Side-chain edits in a minibinder against a tail fiber protein

A lysine set between two glycines marks one loop of the target site on this tail fiber protein. Nearby lie a short helix and several strands bearing tyrosines and aliphatic side chains. A 94-residue minibinder is modelled across this surface, which it meets with its first and third helices.

Target sequence: MNLTTIGANQTMITLADGSQVFFSYNTPVAAYLPGVGYVVTATKHSATTSKHVNAWAGKGCDTRPQEFFDNLIKSA

Starting binder: GPSFEEALDEYLDAFGEIRNGPVPQLESLIAQGADPAAIRHVAERIEERLVELRARFAELQRRFPEEDLSIYQAALEWRIADAEELLRIARERS

Computed backbone of the complex, before any changes:
Amino acid sequence: MNLTTIGANQTMITLADGSQVFFSYNTPVAAYLPGVGYVVTATKHSATTSKHVNAWAGKGCDTRPQEFFDNLIKSA
Amino acid sequence: GPSFEEALDEYLDAFGEIRNGPVPQLESLIAQGADPAAIRHVAERIEERLVELRARFAELQRRFPEEDLSIYQAALEWRIADAEELLRIARERS
């Protein structure tokens, strides 16, 4: 597992399976899933977090419930 | 011409298109041990689209110099570096 700071209040971890999980502040809000692509949280947290997500993941991503991202971190 | 928000949305659509299409496709082909010509074809598409994406971002910076694009620039550079590593692997397999 490798931790990378992308920018202010923006971090990303790489999991053993190659998944990348993006954090806005302390919340996992987007991920890259090998073989699938990018998914983003369906939960709106804040305008700043939405900007972070769009910058990292781009537009047009499939969404998942916030619990999906919380569980990715628990499984790590 | 389009507003900053419209131009940014167009850039983010192009960003997302590369990332959710040919990048995972190339990863899958490499993992399968697919035919080298198929790997090379998708890798070349990614290379072409990355050049275009950089050009789109540069145009966004030029047209809207008052906007703080540092978040988008940092994400772009990280993603290009990640894609270039994938392309290096693809060249070894093609």

All structures and effects on binding are computed, not measured, and reflect how a structure prediction model judges the interface. Each step is compared with the parent, the best design up to that point. Edited positions always belong to the binder.

Step 1. The edits are P to K at position 24, which grazes target Y32 and G37, and Y to H at position 72, which rests on target K51 and A55. The pair is predicted to be tolerated, and the parent is kept. The lysine hydrogen-bonds to the backbone of target V36, while the histidine retains A55 but not K51. Gains and losses may offset each other.

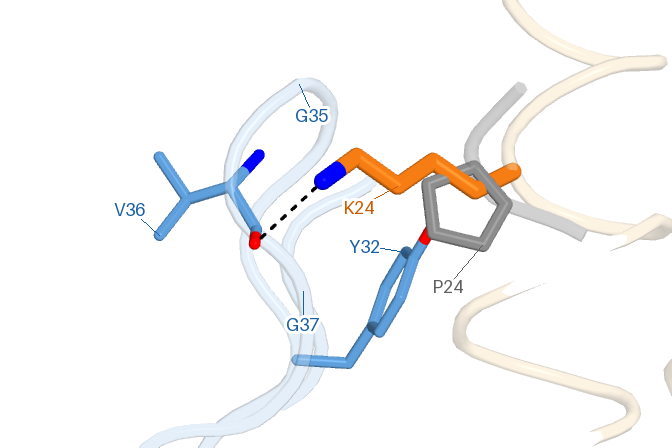
P to K at position 24 beside target Y32, G35, V36 and G37, with the old side chain gray, the new one orange and target residues blue. Only one of the repeated predictions is pictured each time, with dashes for its possible hydrogen bonds; some don't hold up in repeat predictions, and the text doesn't count them.

Step 2. W to Y at position 78 changes a third-helix ring that lies against target I6, M12 and Q20. The variant ranks about level with the parent, which stays. Tyrosine gives up Q20 but still covers I6 and M12, suggesting that this nonpolar patch does not need the whole indole.

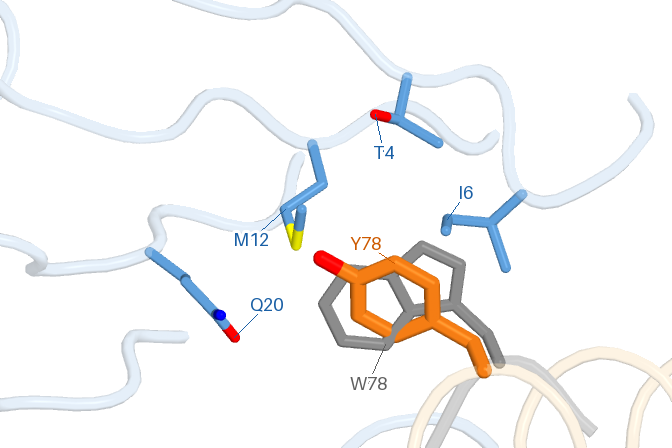
W to Y at position 78, with target T4, I6, M12 and Q20.

Step 3. D to K at position 9 is combined with L to A at position 12. The aspartate forms a salt bridge with target K59; the leucine contacts target N54 and K59 and shares a backbone hydrogen bond with the latter. The result is a predicted loss and is discarded. No reliable pose emerges. Charge repulsion and lost nonpolar surface are both plausible causes, and cannot be separated here.

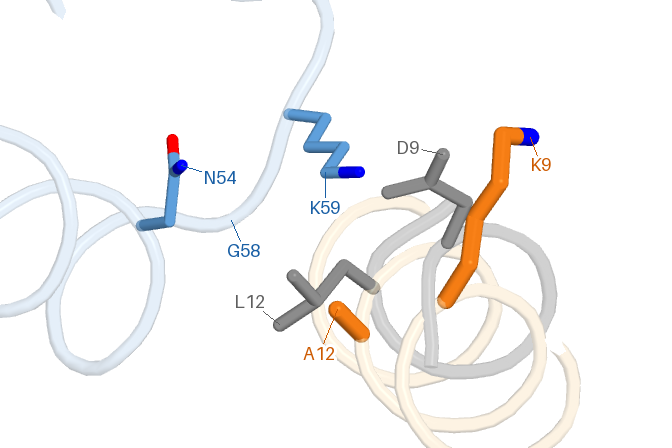
D to K at position 9 and L to A at position 12, with target N54, G58 and K59.

Step 4. Y to M at position 72 replaces the ring lying over target K51 and A55. This is expected to hurt, so the parent stands. The model cannot place the variant with confidence. Since histidine is tolerated in step 1, a flat ring may suit this helix surface better than a flexible chain.

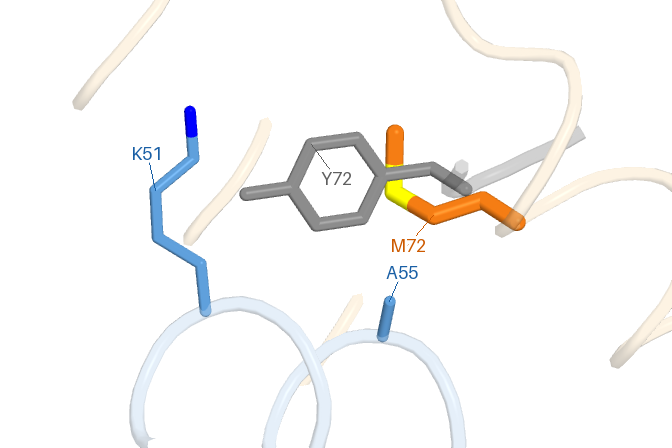
Y to M at position 72, with target K51 and A55.

Step 5. The edits are D to N at position 9, the salt-bridge partner of target K59, and I to L at position 71, which touches target K51. The predicted ranking is essentially unchanged, and neither is adopted. Asparagine stays against K59 without the charge pairing, and leucine extends to target H52 and A55. The salt bridge may be dispensable, or the broader leucine contact may compensate for it.

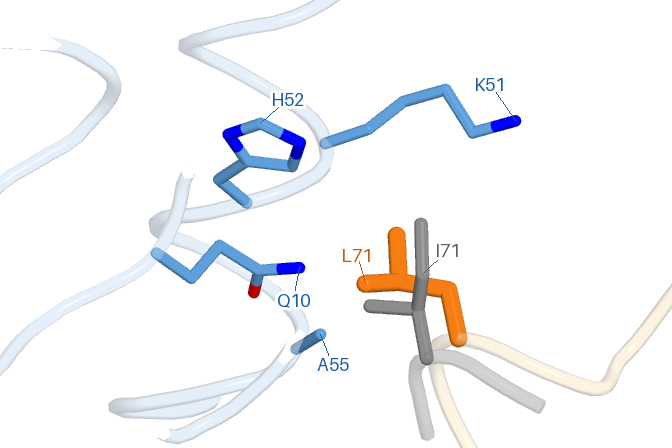
I to L at position 71, with target Q10, K51, H52 and A55.

Step 6. L to M at position 12 alters the side chain seated against target N54 and K59. The variant is a poorer predicted binder and is set aside. Its pose is uncertain. Methionine is also hydrophobic, so leucine's branched shape may matter, perhaps by steadying the backbone hydrogen bond to K59.

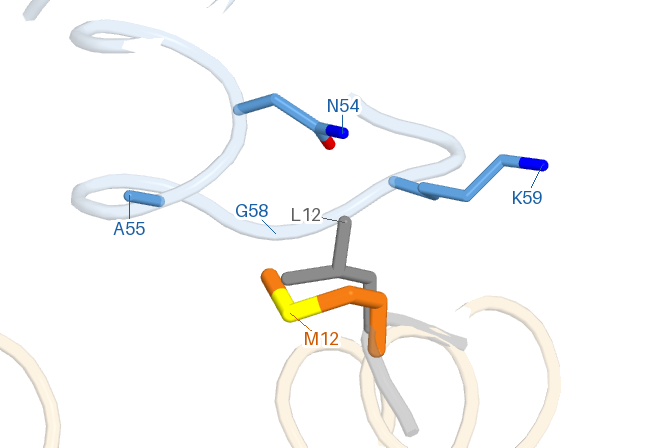
L to M at position 12, with target N54, A55, G58 and K59.

Step 7. R to V at position 19 accompanies R to M at position 79. The first arginine lies along target Y38 and A57, and the second hydrogen-bonds to Y38. Together the edits are predicted to be damaging and are dropped. No dependable complex is modelled. Removing long, hydrogen-bonding side chains from around Y38 is a likely cause, though either edit could be responsible.

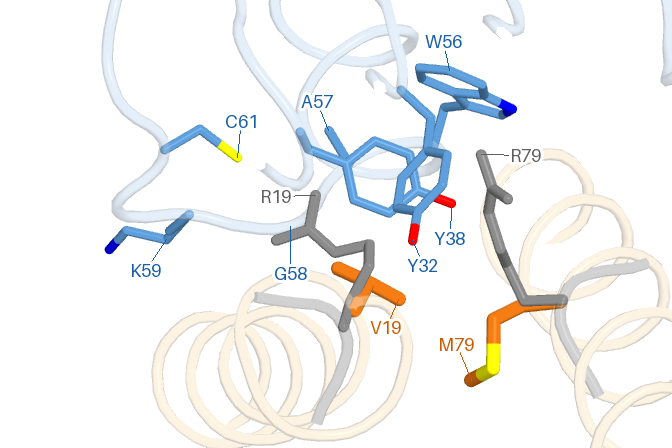
R to V at position 19 and R to M at position 79, with target residues including Y32, Y38, W56 and A57.

Step 8. N to V at position 20 replaces an amide that touches target Y38 and hydrogen-bonds to its backbone. The edit is predicted to be tolerated, without displacing the parent. Valine makes no lasting target contact, but binder I71 reaches target H52 and binder R79 bonds to the backbone of target W56. The asparagine's hydrogen bond thus appears replaceable.

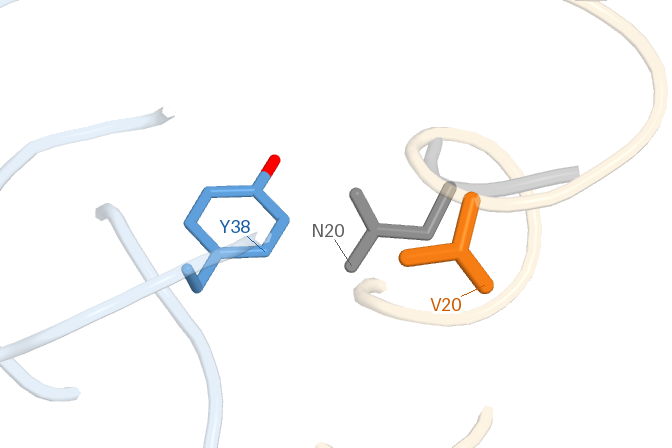
N to V at position 20 near target Y38, with the old binder laid onto the new pose.

Step 9. N to Y at position 20 and R to E at position 79 change residues that hydrogen-bond to target Y38. The variant ranks worse and is not kept. Its placement is unresolved. A bulky ring may crowd the strand, or the charge reversal may disturb the surroundings of Y38; the pairing leaves this open.

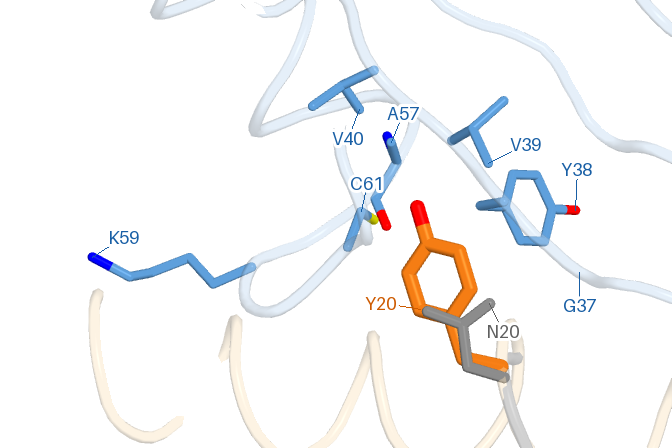
N to Y at position 20 near target G37, Y38 and V39, with the variant laid onto the earlier design's pose.

Step 10. I to H at position 71 puts an imidazole where isoleucine meets target K51. A predicted loss follows, leaving the parent in place. The model settles on no clear pose. Given that leucine is tolerated in step 5, this spot probably prefers an aliphatic side chain to a polar ring.

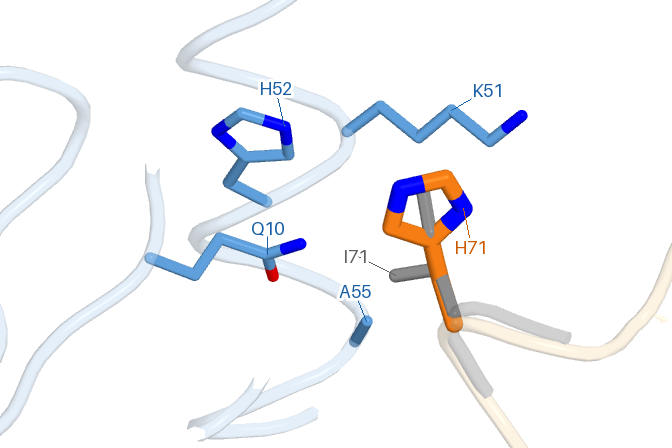
I to H at position 71, with target Q10, K51, H52 and A55.

Step 11. I to E at position 71 places an acid at the same contact with target K51. The edit is expected to hurt and is rejected. No trustworthy pose results. Although glutamate could in principle pair with lysine, the variants at this position suggest that nonpolar contact matters more.

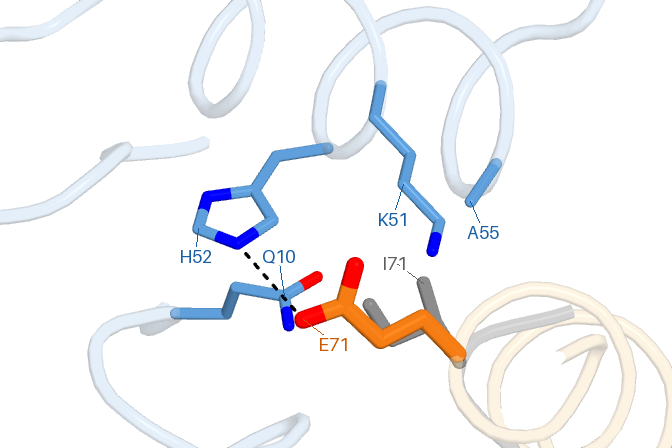
I to E at position 71, with target Q10, K51, H52 and A55.

Step 12. A to V at position 75 enlarges a small residue facing target A55. The predicted effect is neutral, and the parent remains. Valine adds target W56, while binder D9 and I71 lose their packing against target K59 and K51, respectively. There seems to be room for a larger side chain, with the local gain offset elsewhere.

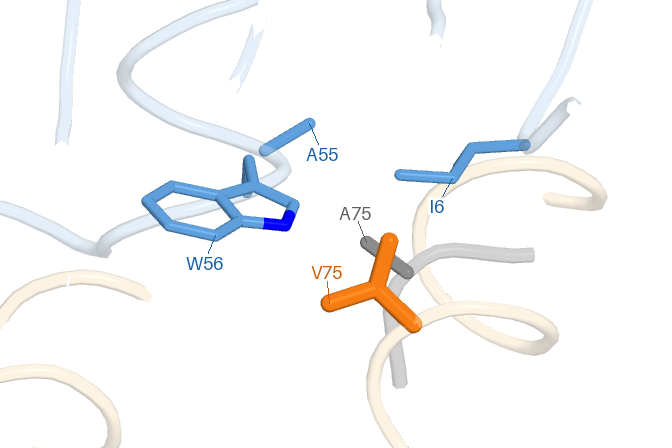
A to V at position 75, with target I6, A55 and W56.

Step 13. L to D at position 12 brings a carboxylate to the leucine's seat beside target N54 and K59. It is predicted to be damaging and is not retained. The binder can no longer be placed reliably. As with alanine and methionine, the likely problem is the loss of leucine's fit, which a nearby opposite charge does not appear to replace.

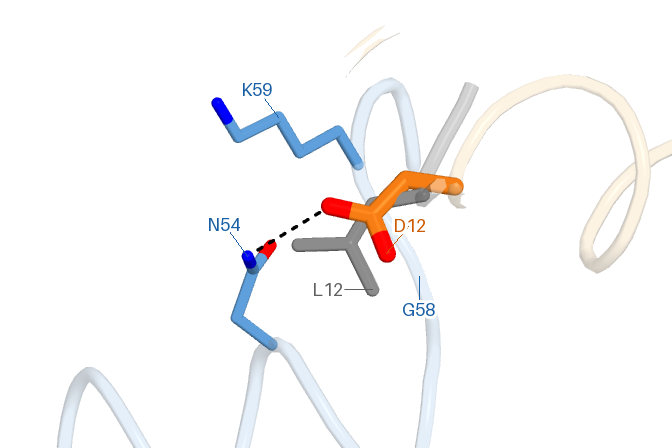
L to D at position 12, with target N54, G58 and K59.

Step 14. D to Q at position 13 changes a first-helix residue that only brushes target K59. This is predicted to be strongly advantageous, and the variant becomes the parent. Glutamine lies against K59, and farther along the helix binder P24 settles onto target G35, V36 and G37. The longer, neutral side chain may cover the lysine better than aspartate does and help seat the whole helix.

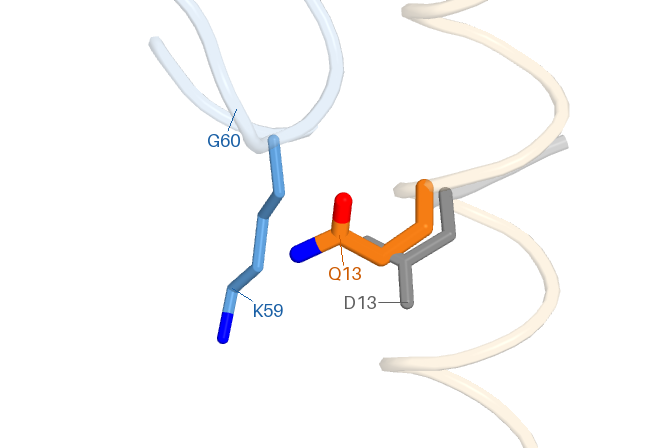
D to Q at position 13, with target K59 and G60.

Step 15. S to I at position 28 alters a residue with no persistent target contact. The variant is a better predicted binder and is carried forward. Isoleucine reaches target G35, where the lack of a side chain probably lets a nonpolar group approach the backbone. Binder R19 also shifts, contacting target Y32 and trading its hydrogen bond to target Y38 for one to target Q20. Binder P24 and I71 lose touch with target G37 and Q10, respectively.

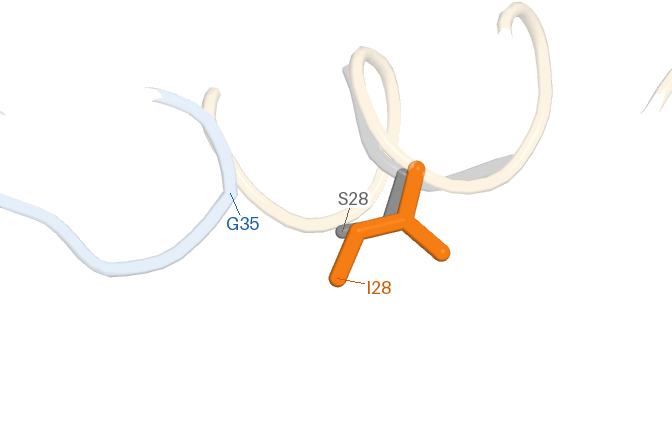
S to I at position 28, with target G35.

Step 16. A to P at position 75 is paired with W to L at position 78. In this parent the alanine scarcely reaches target A55, and the tryptophan covers target I6 and M12. The pair gives a large predicted gain and forms the new parent. Proline nestles among target I6, A55 and W56, while leucine keeps M12. Binder F15 gains target W56, and binder R19 regains its hydrogen bond to target Y38. Compact side chains may allow a closer fit despite proline's usual cost in a helix, but neither edit can be credited alone.

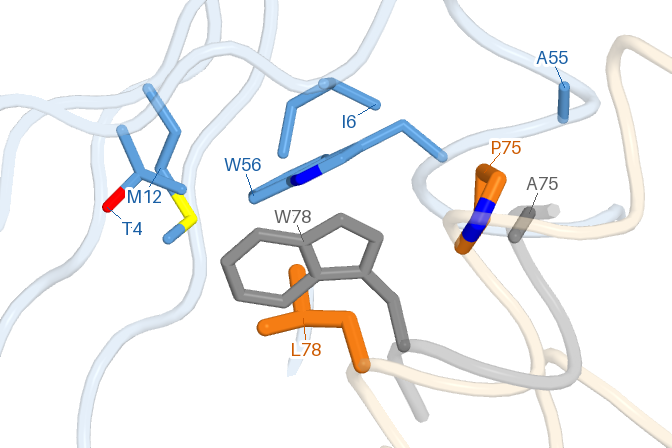
A to P at position 75 and W to L at position 78, with target T4, I6, M12, A55 and W56.

Step 17. L to V at position 78 shortens the side chain touching target M12. The variant ranks worse, so leucine stays. Valine contacts target I6 instead. Binder F15 loses target G58, and binder R79 exchanges its hydrogen bond to target Q20 for one to the target W56 backbone. Tryptophan, tyrosine and leucine all reach M12, so valine is probably too short.

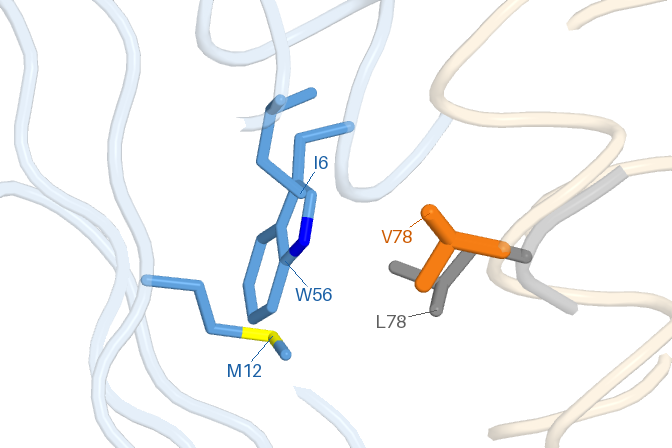
L to V at position 78, with target I6, M12 and W56.

Step 18. N to D at position 20 puts a charge on the residue that touches target Y38 and bonds to its backbone. The predicted loss is large, and the edit is discarded. Aspartate keeps the backbone bond but not the packing, and binder R19 loses its hydrogen bonds to target Q20 and Y38. Since valine is tolerated in an earlier parent, the charge is the likely problem, perhaps because it diverts the neighboring arginine.

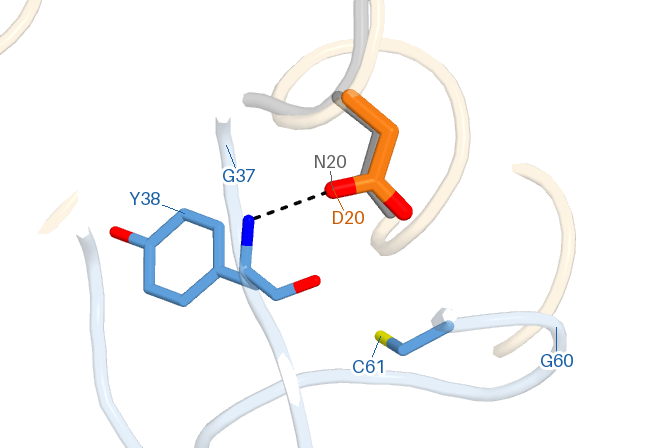
N to D at position 20, with target G37, Y38, G60 and C61.

The best design is that of step 16, which ranks far better than the start and has a confidently predicted interface. It carries D to Q at position 13, S to I at position 28, A to P at position 75 and W to L at position 78.

Final binder: GPSFEEALDEYLQAFGEIRNGPVPQLEILIAQGADPAAIRHVAERIEERLVELRARFAELQRRFPEEDLSIYQAPLELRIADAEELLRIARERS

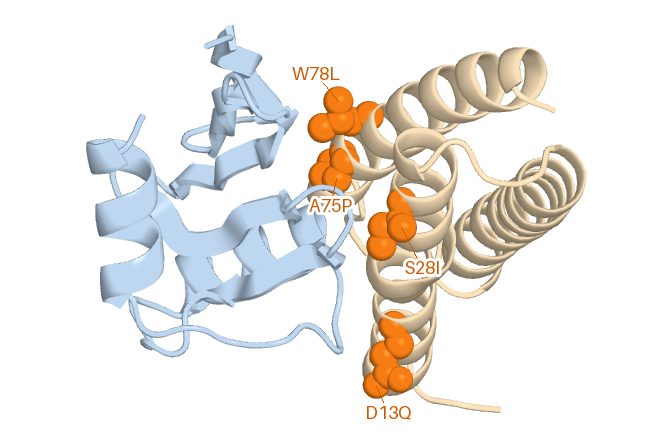
The final complex, with the target pale blue, the binder pale orange and side chains that differ from the start as orange spheres.

Around target K59, the predictions favor leucine at binder position 12 and glutamine at 13, with aspartate or a neutral amide at 9. Binder F15 covers target W56 to G58. Around target Y38 and Q20, they favor keeping the arginines at 19 and 79, although neither is edited alone, and an uncharged residue of modest size at 20. Binder P24, E27 and I28 meet the stretch from target Y32 to V36, with a nonpolar side chain preferred at 28.

On the third helix, the predictions favor an aliphatic residue at 71, a ring at 72, and proline at 75 together with leucine at 78, which is long enough to reach target M12. They disfavor methionine at 12 or 72, histidine at 71, valine at 78, and acids at 12, 20 or 71, even where a target lysine lies close by.